Engineer: The target is a winged helix-turn-helix domain-containing protein from Listeria, possibly just one domain of it.

Its sequence is: MNKDWTKLKQSANGLPTFDSIIPYILEVLKNGEEATINTIRNRVYEYLNIPAEIKMVIYPETNDFILANRFSFALSELYKAGALCRPKRGIYRITAAGKYLLKMKGDKLTKKMLEAEPDYINYIKELSIRNERKGISTNVSEDIEKENPKKEVGNIIDNMNNEVSIELLDKIR

The starting minibinder, 75 residues long, is: QLPSRIVFRARNVSSGRWLAVSYDVDEGHFRPFISSEDGDDDDDDAADLTPDEEDLAQRMKSAMKRYIRRLRRRQ

Predicted complex (target, then binder):
Amino acid sequence: MNKDWTKLKQSANGLPTFDSIIPYILEVLKNGEEATINTIRNRVYEYLNIPAEIKMVIYPETNDFILANRFSFALSELYKAGALCRPKRGIYRITAAGKYLLKMKGDKLTKKMLEAEPDYINYIKELSIRNERKGISTNVSEDIEKENPKKEVGNIIDNMNNEVSIELLDKIR
Amino acid sequence: QLPSRIVFRARNVSSGRWLAVSYDVDEGHFRPFISSEDGDDDDDDAADLTPDEEDLAQRMKSAMKRYIRRLRRRQ
């Protein structure tokens, strides 16, 4: 497998895409060990020789690390696909499906291939069923005349359960 | 011009859990996660959402898509 982060697919800001990280999460877990999120992330960074200046790039709006955020998304997609299991909160292990995907695809493994996995398809199906049962419309976008997203999310919550409150964090340039 | 990241957060007042959805503008992907009360993301685990939190995250994603579309129209 490639060990050079500069050969990964990059977004416009020059950082690796989450999609390019996916195979390397499986690679560092391939021997079946359980590991925390932080351990997996650090092993992927080391495997790809990612320099400190790339790891330290932040979203200026929130001061959190861009690459760490993309890693977390890749980890979540692998879990949804059944390529990882979670023995305990915050601890992951590769599954037989994950080992098969790594063996057959290597560093060509993509999110699109994960979306074809039975567990991923079932996740999407279950989410759709729950939204239908609760009367949740995926066409909330038809209420586009409202200018306050915080009020809009609050209206959705009020229709489901009044046990949550909302804080909107955003920047407009 | 859009910001580089947009985050919506909703707090469950009974449990104190913060559900967040972030959007990476450059890559164009939405990520839900559980955020800490003070906004420190060190403990986030997107796979730790309950089914109700996953459902709410989808609604927040839809609202965020509309917000982003409105921001783009103003440019």
């Amino acid at each position: 497998m490639n060990k050079d982060w500069t050969k990964l697919k990059q977004s416009a800001n020059g950082l690796p895409t989450f999609d390019s990280i996916i195979p390397y999460i499986l690679e560092v877990l391939k021997n079946g060990e359980e590991a925390t999120i932080n351990t997996i992330r650090n092993r992927v960074y080391e495997y790809l020789n990612i320099p400190a200046e790339i790891k330290m790039v932040i979203y200026p709006e929130t001061n959190d690390f861009i690459l760490a955020n993309r890693f977390s998304f890749a980890l979540s997609e692998l879990y949804k696909a059944g390529a990882l299991c979670r023995p305990k909160r915050g601890i992951y292990r590769i599954t037989a499906a994950g080992k098969y995907l790594l063996k057959m695809k290597g560093d060509k493994l993509t999110k699109k291939m994960l979306e074809a996995e039975p567990d991923y398809i079932n996740y999407i199906k279950e989410l759709s069923i729950r939204n239908e049962r609760k009367g949740i419309s995926t066409n909330v976008s038809e209420d586009i005349e409202k200018e306050n997203p915080k009020k809009e999310v609050g209206n959705i919550i009020d229709n489901m359960n009044n046990e949550v409150s909302i804080e909107l964090l955003d920047k407009i340039r | 011009q859009l910001p580089s990241r947009i985050v919506f957060r909703a707090r469950n007042v009974s449990s104190g859990r913060w559900l967040a959805v972030s959007y990476d503008v450059d890559e164009g992907h939405f990520r839900p996660f559980i955020s800490s009360e003070d906004g420190d993301d060190d403990d986030d685990d997107a796979a730790d959402l309950t089914p109700d939190e996953e459902d709410l995250a989808q609604r927040m994603k839809s609202a965020m898509k509309r917000y982003i579309r409105r921001l783009r129209r103003r440019q």

What site does it cover?

Analyst: A broad stretch of the target's helices and loops, including aromatic Phe18, Tyr59 and Phe73, acidic Glu61 and Asp64, and basic Arg70, Arg86, Arg89, Arg130 and Lys134. Every structure, gain and loss here is a computational estimate rather than a measurement.

Engineer: The first trial makes V7L, E27M, H29L and D45M in the binder. What do the original residues do?

Analyst: Glu27 forms a salt bridge with target Arg70, lies against Thr17 and Phe18, and hydrogen-bonds to the latter's backbone. His29 rests on target Phe18 and Phe73, Asp45 contacts target Ile37, Gly90 and Tyr92, and Val7 grazes target Thr62. The variant is far inferior to the start by the score and has no reliable placement. Methionine cannot replace the acids' polar bonds, a plausible cause, though no edit is isolated.

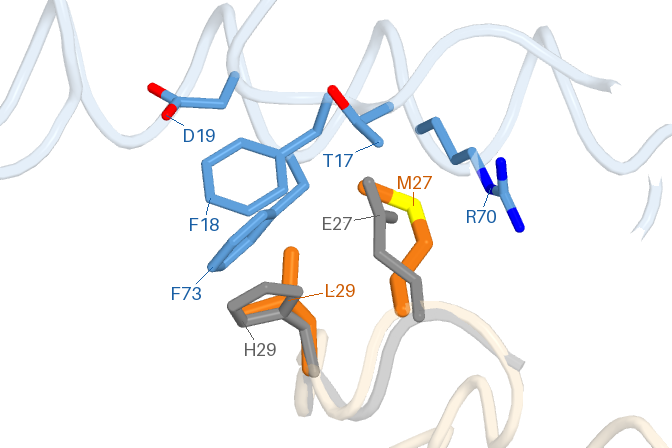
E27M and H29L on the earlier pose near target Phe18, Arg70 and Phe73, with old side chains gray, new ones orange and target residues blue. Dashes in these pictures mark polar contacts in a single prediction; only those that persist from model to model count as bonds in the text.

Engineer: What about D24Y with E54R?

Analyst: Binder Asp24 hydrogen-bonds to target Tyr59 and pairs with Arg70, while binder Glu54 lies against target Tyr123 and pairs with Arg130. The predicted effect is strongly negative, leaving no dependable pose. Both edits remove an acid facing an arginine, and E54R may add repulsion.

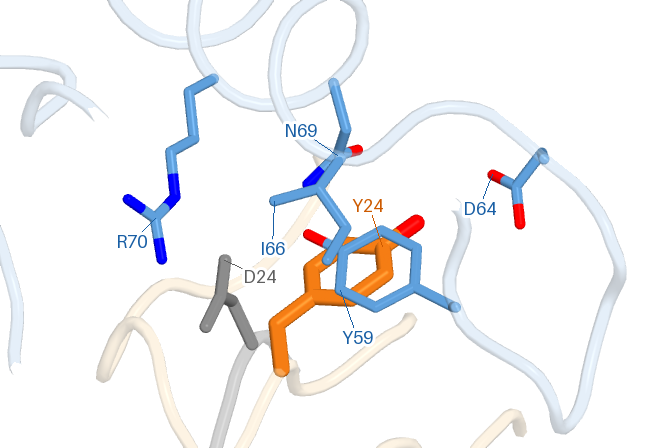
D24Y on the earlier pose, beside target Tyr59 and Arg70.

Engineer: And L2Y with E54K?

Analyst: Binder Leu2 has no lasting target contact, and Glu54 has its salt bridge to target Arg130. This pair comes out far behind the start in the prediction, with its placement uncertain. A lysine facing an arginine is the likelier problem.

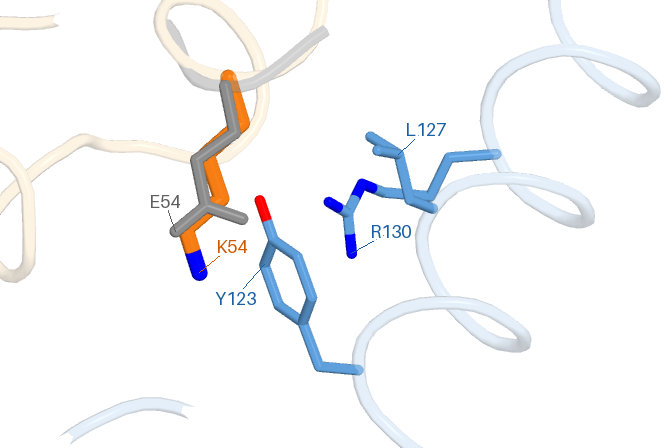
E54K on the earlier pose, with target Tyr123, Leu127 and Arg130.

Engineer: How do A10S, R11V, P51Y and E54D fare?

Analyst: Binder Ala10 and Arg11 are strand residues without steady target partners, while Pro51 and Glu54, in the helix, both meet target Arg130. The set underperforms badly in silico, and no trustworthy pose emerges. Aspartate keeps the charge but may lack the reach, or tyrosine may crowd the site. The strand edits could also contribute.

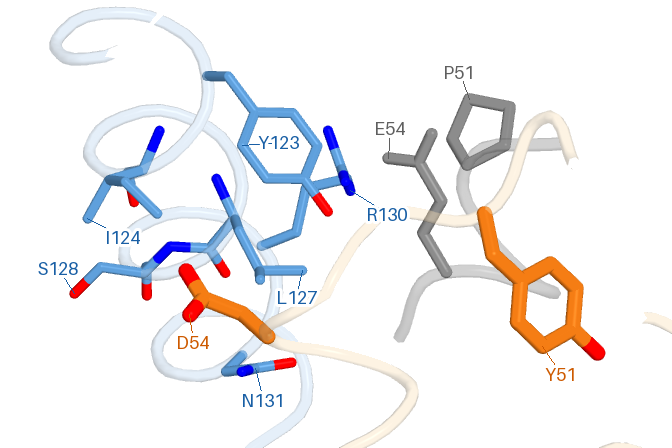
E54D and P51Y on the earlier pose, near target Tyr123 and Arg130.

Engineer: What happens with D26Y and L56G?

Analyst: Binder Asp26, in a loop, hydrogen-bonds to target Ser11 and the backbone of Ala12 and Asn13, and pairs with Arg70. Binder Leu56 makes no steady contact. The edits are expected to reduce affinity sharply, and the binder's position is unresolved. Tyrosine probably cannot reproduce that compact polar network, and glycine may loosen the helix.

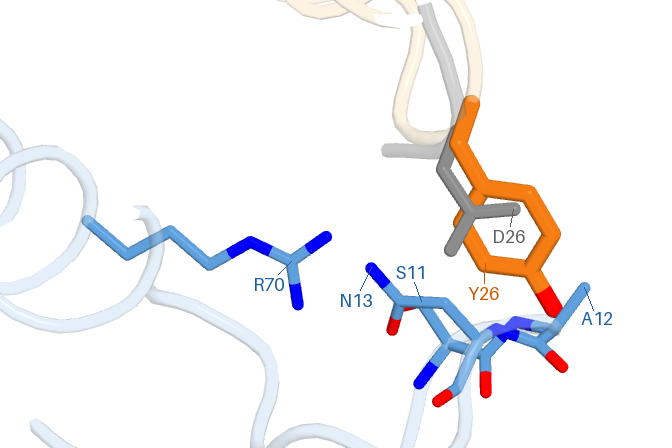
D26Y on the earlier pose, beside target Ser11, Ala12, Asn13 and Arg70.

Engineer: What do D43G and Y67F do?

Analyst: Binder Asp43, in an acidic loop, only brushes target Arg89, and Tyr67 in the binder's helix has no regular partner. The pair outperforms the start in silico and becomes the current lead. The pose shifts, the Gly43 backbone hydrogen-bonds to target Ser72, and Phe67 grazes target Ile172. Binder Asp44 takes over from Asp45 in bonding to target Gly90, and a repulsive approach between binder Asp41 and target Asp64 disappears. Glycine may let the loop settle more comfortably, but the credit belongs to the pair.

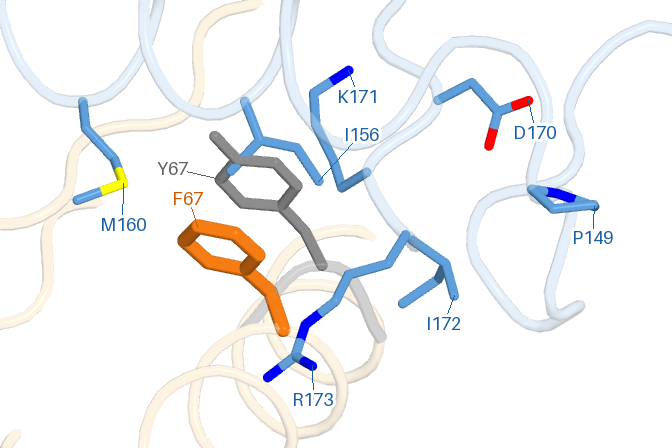
Y67F with target Ile156, Met160 and Ile172.

Engineer: With those carried forward, what about P3R and R9K?

Analyst: Binder Pro3 rests on target Glu61, and Arg9 now lightly touches target Ile166 and Leu169. By the score, the variant is far inferior to the current lead. It has no reliable pose. Losing proline's rigidity might unsettle the binder's opening loop, although the lysine's part is unknown.

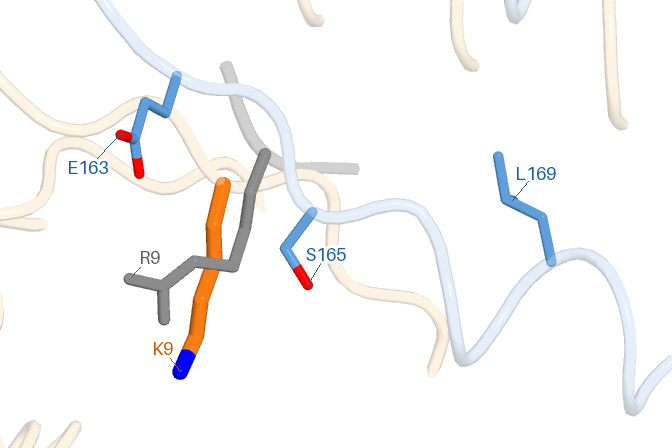
R9K near target Glu163, Ser165 and Leu169.

Engineer: And V13P alone?

Analyst: Val13 sits in a binder loop with no steady target contact. The predicted effect is positive, so V13P joins the current lead. Proline gains no partner itself, but the pose shifts: binder His29 hydrogen-bonds to target Asn69, and binder Asp45 meets target Ile37 and Arg86 as binder Asp44 gives up contacts. Proline may act indirectly by stiffening its loop.

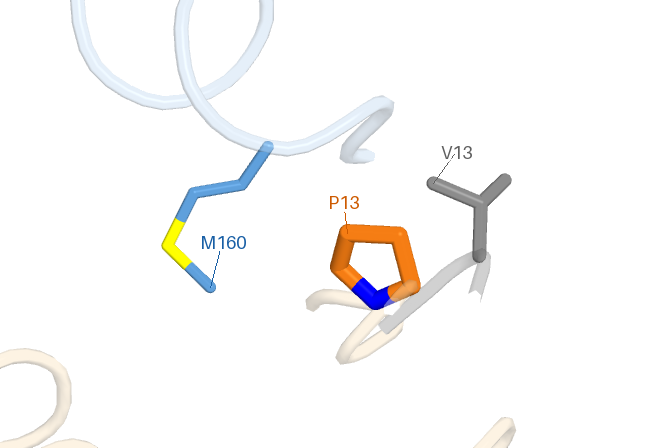
V13P near target Met160, with the old binder laid onto the new pose.

Engineer: How does L71W compare?

Analyst: Leu71, late in the binder's helix, sits against target Ile172. The edit comes out far behind in the prediction. Tryptophan barely reaches that isoleucine, and contacts from binder His29 to target Asn69 and binder Asp45 to target Tyr92 are lost. The large ring probably fits less well than leucine.

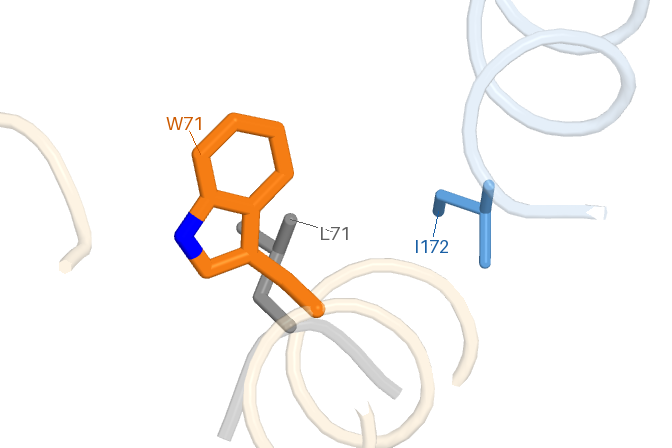
L71W beside target Ile172.

Engineer: What about I34A?

Analyst: Ile34, on the binder's third strand, has no lasting contact with the target. Alanine there underperforms heavily in silico. It also lacks a partner, yet the pose moves and binder His29 loses target Asn69 and Arg70. The larger side chain may support the binder's own fold.

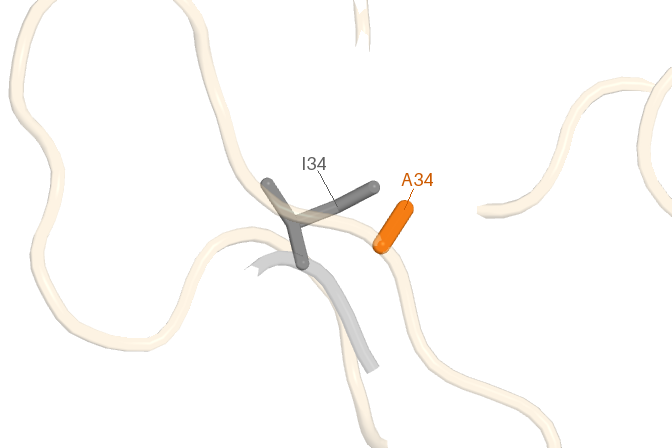
I34A, with no target residue close enough to be drawn.

Engineer: And S4Y together with R73Y?

Analyst: Binder Ser4 hydrogen-bonds to target Glu61 through both backbone and side chain, while binder Arg73 has no steady partner here. The predicted effect is strongly negative, with no credible placement. Tyrosine retains a hydroxyl but probably holds it too far out to substitute for serine.

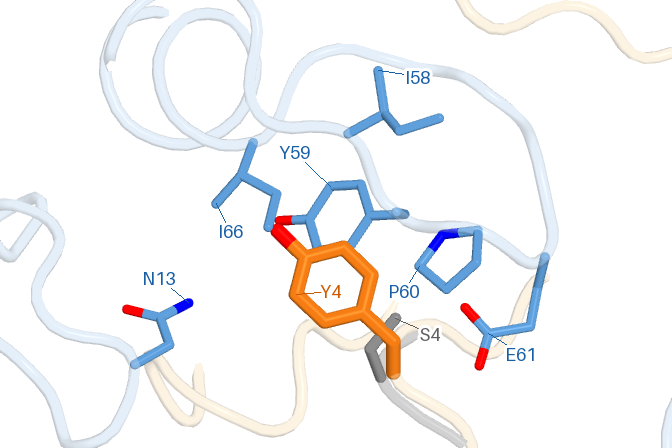
S4Y on the earlier pose, near target Tyr59, Pro60 and Glu61.

Engineer: What does N12Y do?

Analyst: Asn12, on the binder's first strand, makes no persistent target contact. The edit is expected to reduce affinity greatly. Tyrosine finds no partner either, and in the shifted pose binder Arg5 stops packing against target Thr62, while binder His29 loses target Asn69 and Arg70. Local contacts do not explain the shift.

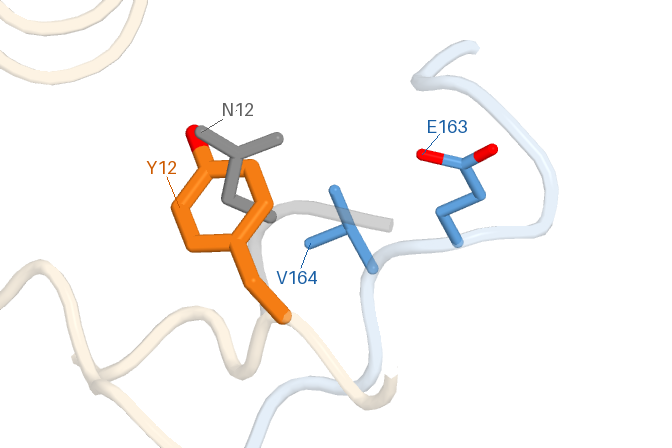
N12Y near target Glu163 and Val164.

Engineer: How about D52G, R66T, R69E and R70T, all in the binder's helix?

Analyst: Asp52 forms a salt bridge with target Lys134. Binder Arg66 and Arg70 skim target Asp143 and Ile144 respectively, and binder Arg69 has no steady contact. The combination is far inferior by the score and cannot be placed confidently. A lost salt bridge, a weaker helix or the altered charge could each be responsible.

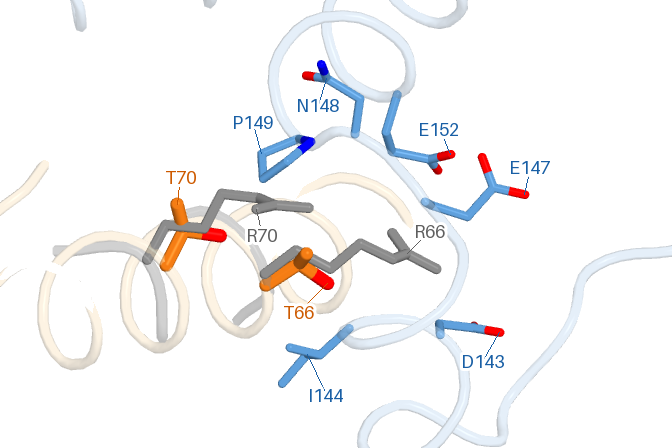
R70T and R66T on the earlier pose, near target Asp143 and Ile144.

Engineer: And K65L?

Analyst: Lys65 is on the same helix, without a regular target partner. In the prediction, the variant comes out far behind. Leucine adds no contact, binder His29 loses target Asn69 and Arg70, and binder Asp48 loses its salt bridge to target Arg89. Nothing at the edited position accounts for these distant changes.

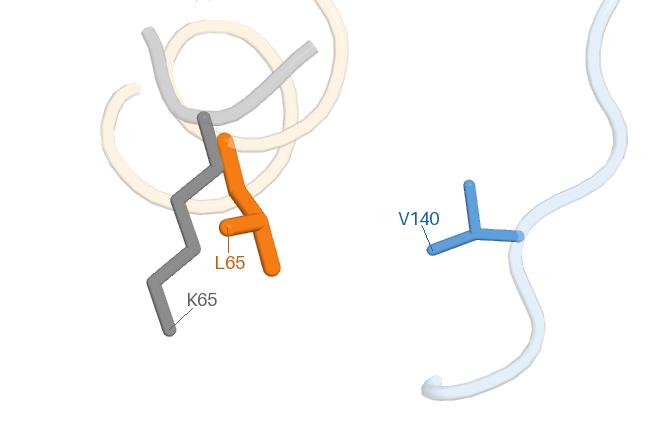
K65L with target Val140.

Engineer: What comes of S4W, R5N, S22Q and D41H?

Analyst: Binder Ser4 bonds to target Glu61. Arg5 lies against target Tyr59, hydrogen-bonds to Thr62 and Asn69, and pairs with Asp64. Binder Ser22 and Asp41 graze target Asn69, and Asp41 also brushes target Asp64. The set underperforms severely in silico, giving no dependable pose. Asparagine lacks arginine's reach and charge, and tryptophan may crowd the loop, though the causes cannot be separated.

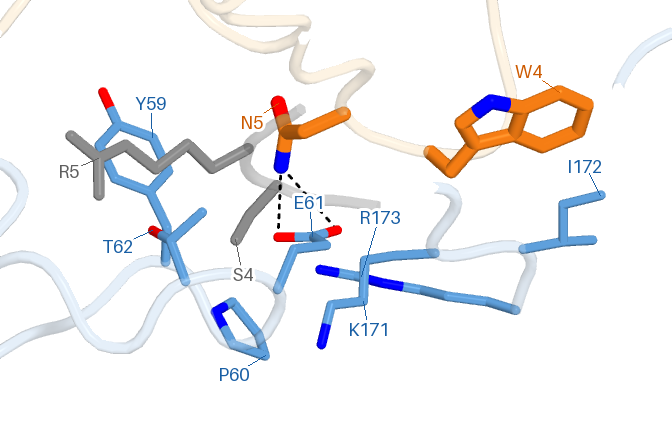
R5N and S4W near target Tyr59, Glu61 and Thr62.

Engineer: What about F8Y, E27L, R59E and F67A?

Analyst: Binder Phe8 nestles against target Val153 and Leu168, Arg59 against target Ile136, and Phe67 against target Ile172. Glu27 still engages target Thr17, Phe18 and Arg70. The predicted effect is large and negative, and the placement is uncertain. Leucine cannot make glutamate's polar bonds and alanine offers little hydrophobic surface, so several losses may add up.

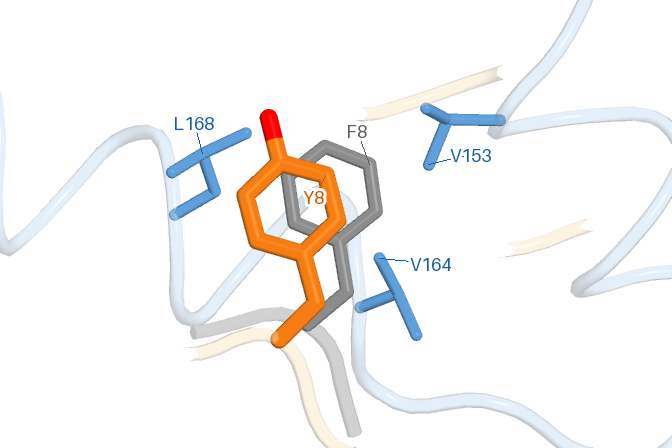
F8Y on the earlier pose, among target Val153, Val164 and Leu168.

Engineer: And D48I by itself?

Analyst: Asp48, in the binder's acidic loop, forms a salt bridge with target Arg89. Replacing it is expected to reduce affinity substantially. Isoleucine settles against target Tyr79 and Arg86, the pose moves, and binder Asp45 picks up target Arg89, while binder His29 loses target Asn69 and Arg70. The new packing apparently cannot make up for a well-placed acid at this basic patch.

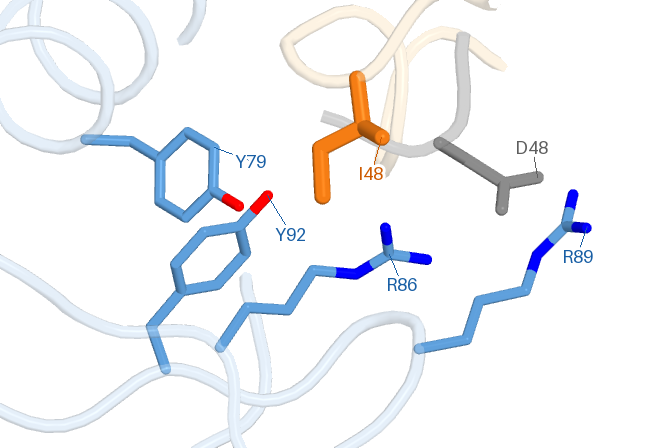
D48I with target Tyr79, Arg86, Arg89 and Tyr92.

Engineer: How do H29F, A46G, P51S and L56E fare?

Analyst: Binder His29 lies against target Phe18, Arg70 and Phe73 and hydrogen-bonds to Asn69. Pro51 rests on target Arg130, while Ala46 and Leu56 just reach target Ser76 and Met160 respectively. The variant is superior by the score and becomes the current lead. In a shifted pose, Phe29 keeps the packing without the hydrogen bond, and Ser51 still meets target Arg130. Binder Gly46 and Glu56 have no steady partners, and Asp45 loses target Ile37 and Arg86. Phenylalanine plausibly suits the aromatic patch, but no single edit can take the credit. The missing hydrogen bond, also absent from several inferior variants, seems dispensable here.

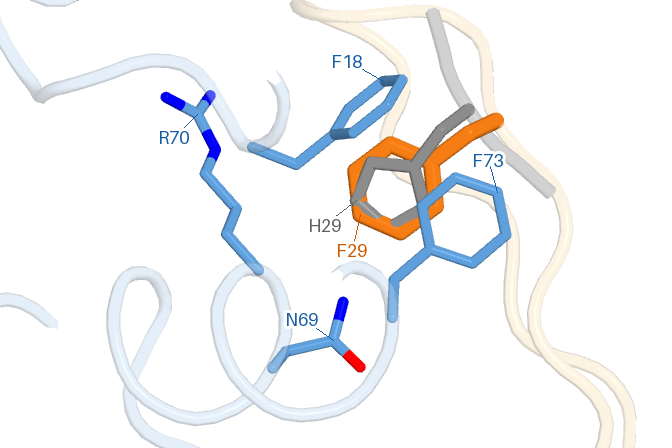
H29F among target Phe18, Asn69, Arg70 and Phe73.

Engineer: Which design is best overall?

Analyst: That one, carrying V13P, H29F, D43G, A46G, P51S, L56E and Y67F. It comes out far ahead of the start in the prediction, with a confidently modelled interface.

Its sequence is: QLPSRIVFRARNPSSGRWLAVSYDVDEGFFRPFISSEDGDDDGDDGADLTSDEEDEAQRMKSAMKRFIRRLRRRQ

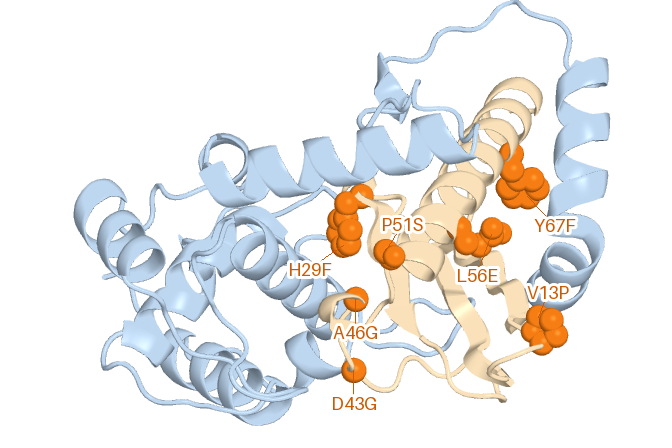
The whole final complex, with the target pale blue, the binder pale orange and side chains that differ from the start as orange spheres.

Engineer: So what does this target want from a binder?

Analyst: The predictions favor acids facing its basic residues: binder Asp24, Asp26 and Glu27 around target Arg70, binder Asp44 and Asp48 at the target's Arg86 and Arg89 patch, and binder Asp52, Glu54 and Asp55 along target Arg130 and Lys134. Of these, only Asp48 is tested alone. At the target's acidic Glu61 to Asp64 loop, they favor the binder's small, polar Ser4 and long, positive Arg5.

Aromatic rings supply modelled packing, with binder Phe29 against target Phe18 and Phe73, and binder Phe8 and Phe67 around target Leu168. Shape appears to count too, given the binder's Pro13 and possibly its loop glycines at 43 and 46.

The predictions argue against reversing interface charges or trading salt bridges for hydrophobic bulk. They also disfavor tryptophan at binder position 71, and I34A, N12Y and K65L show that a residue without target contacts is not necessarily free to change.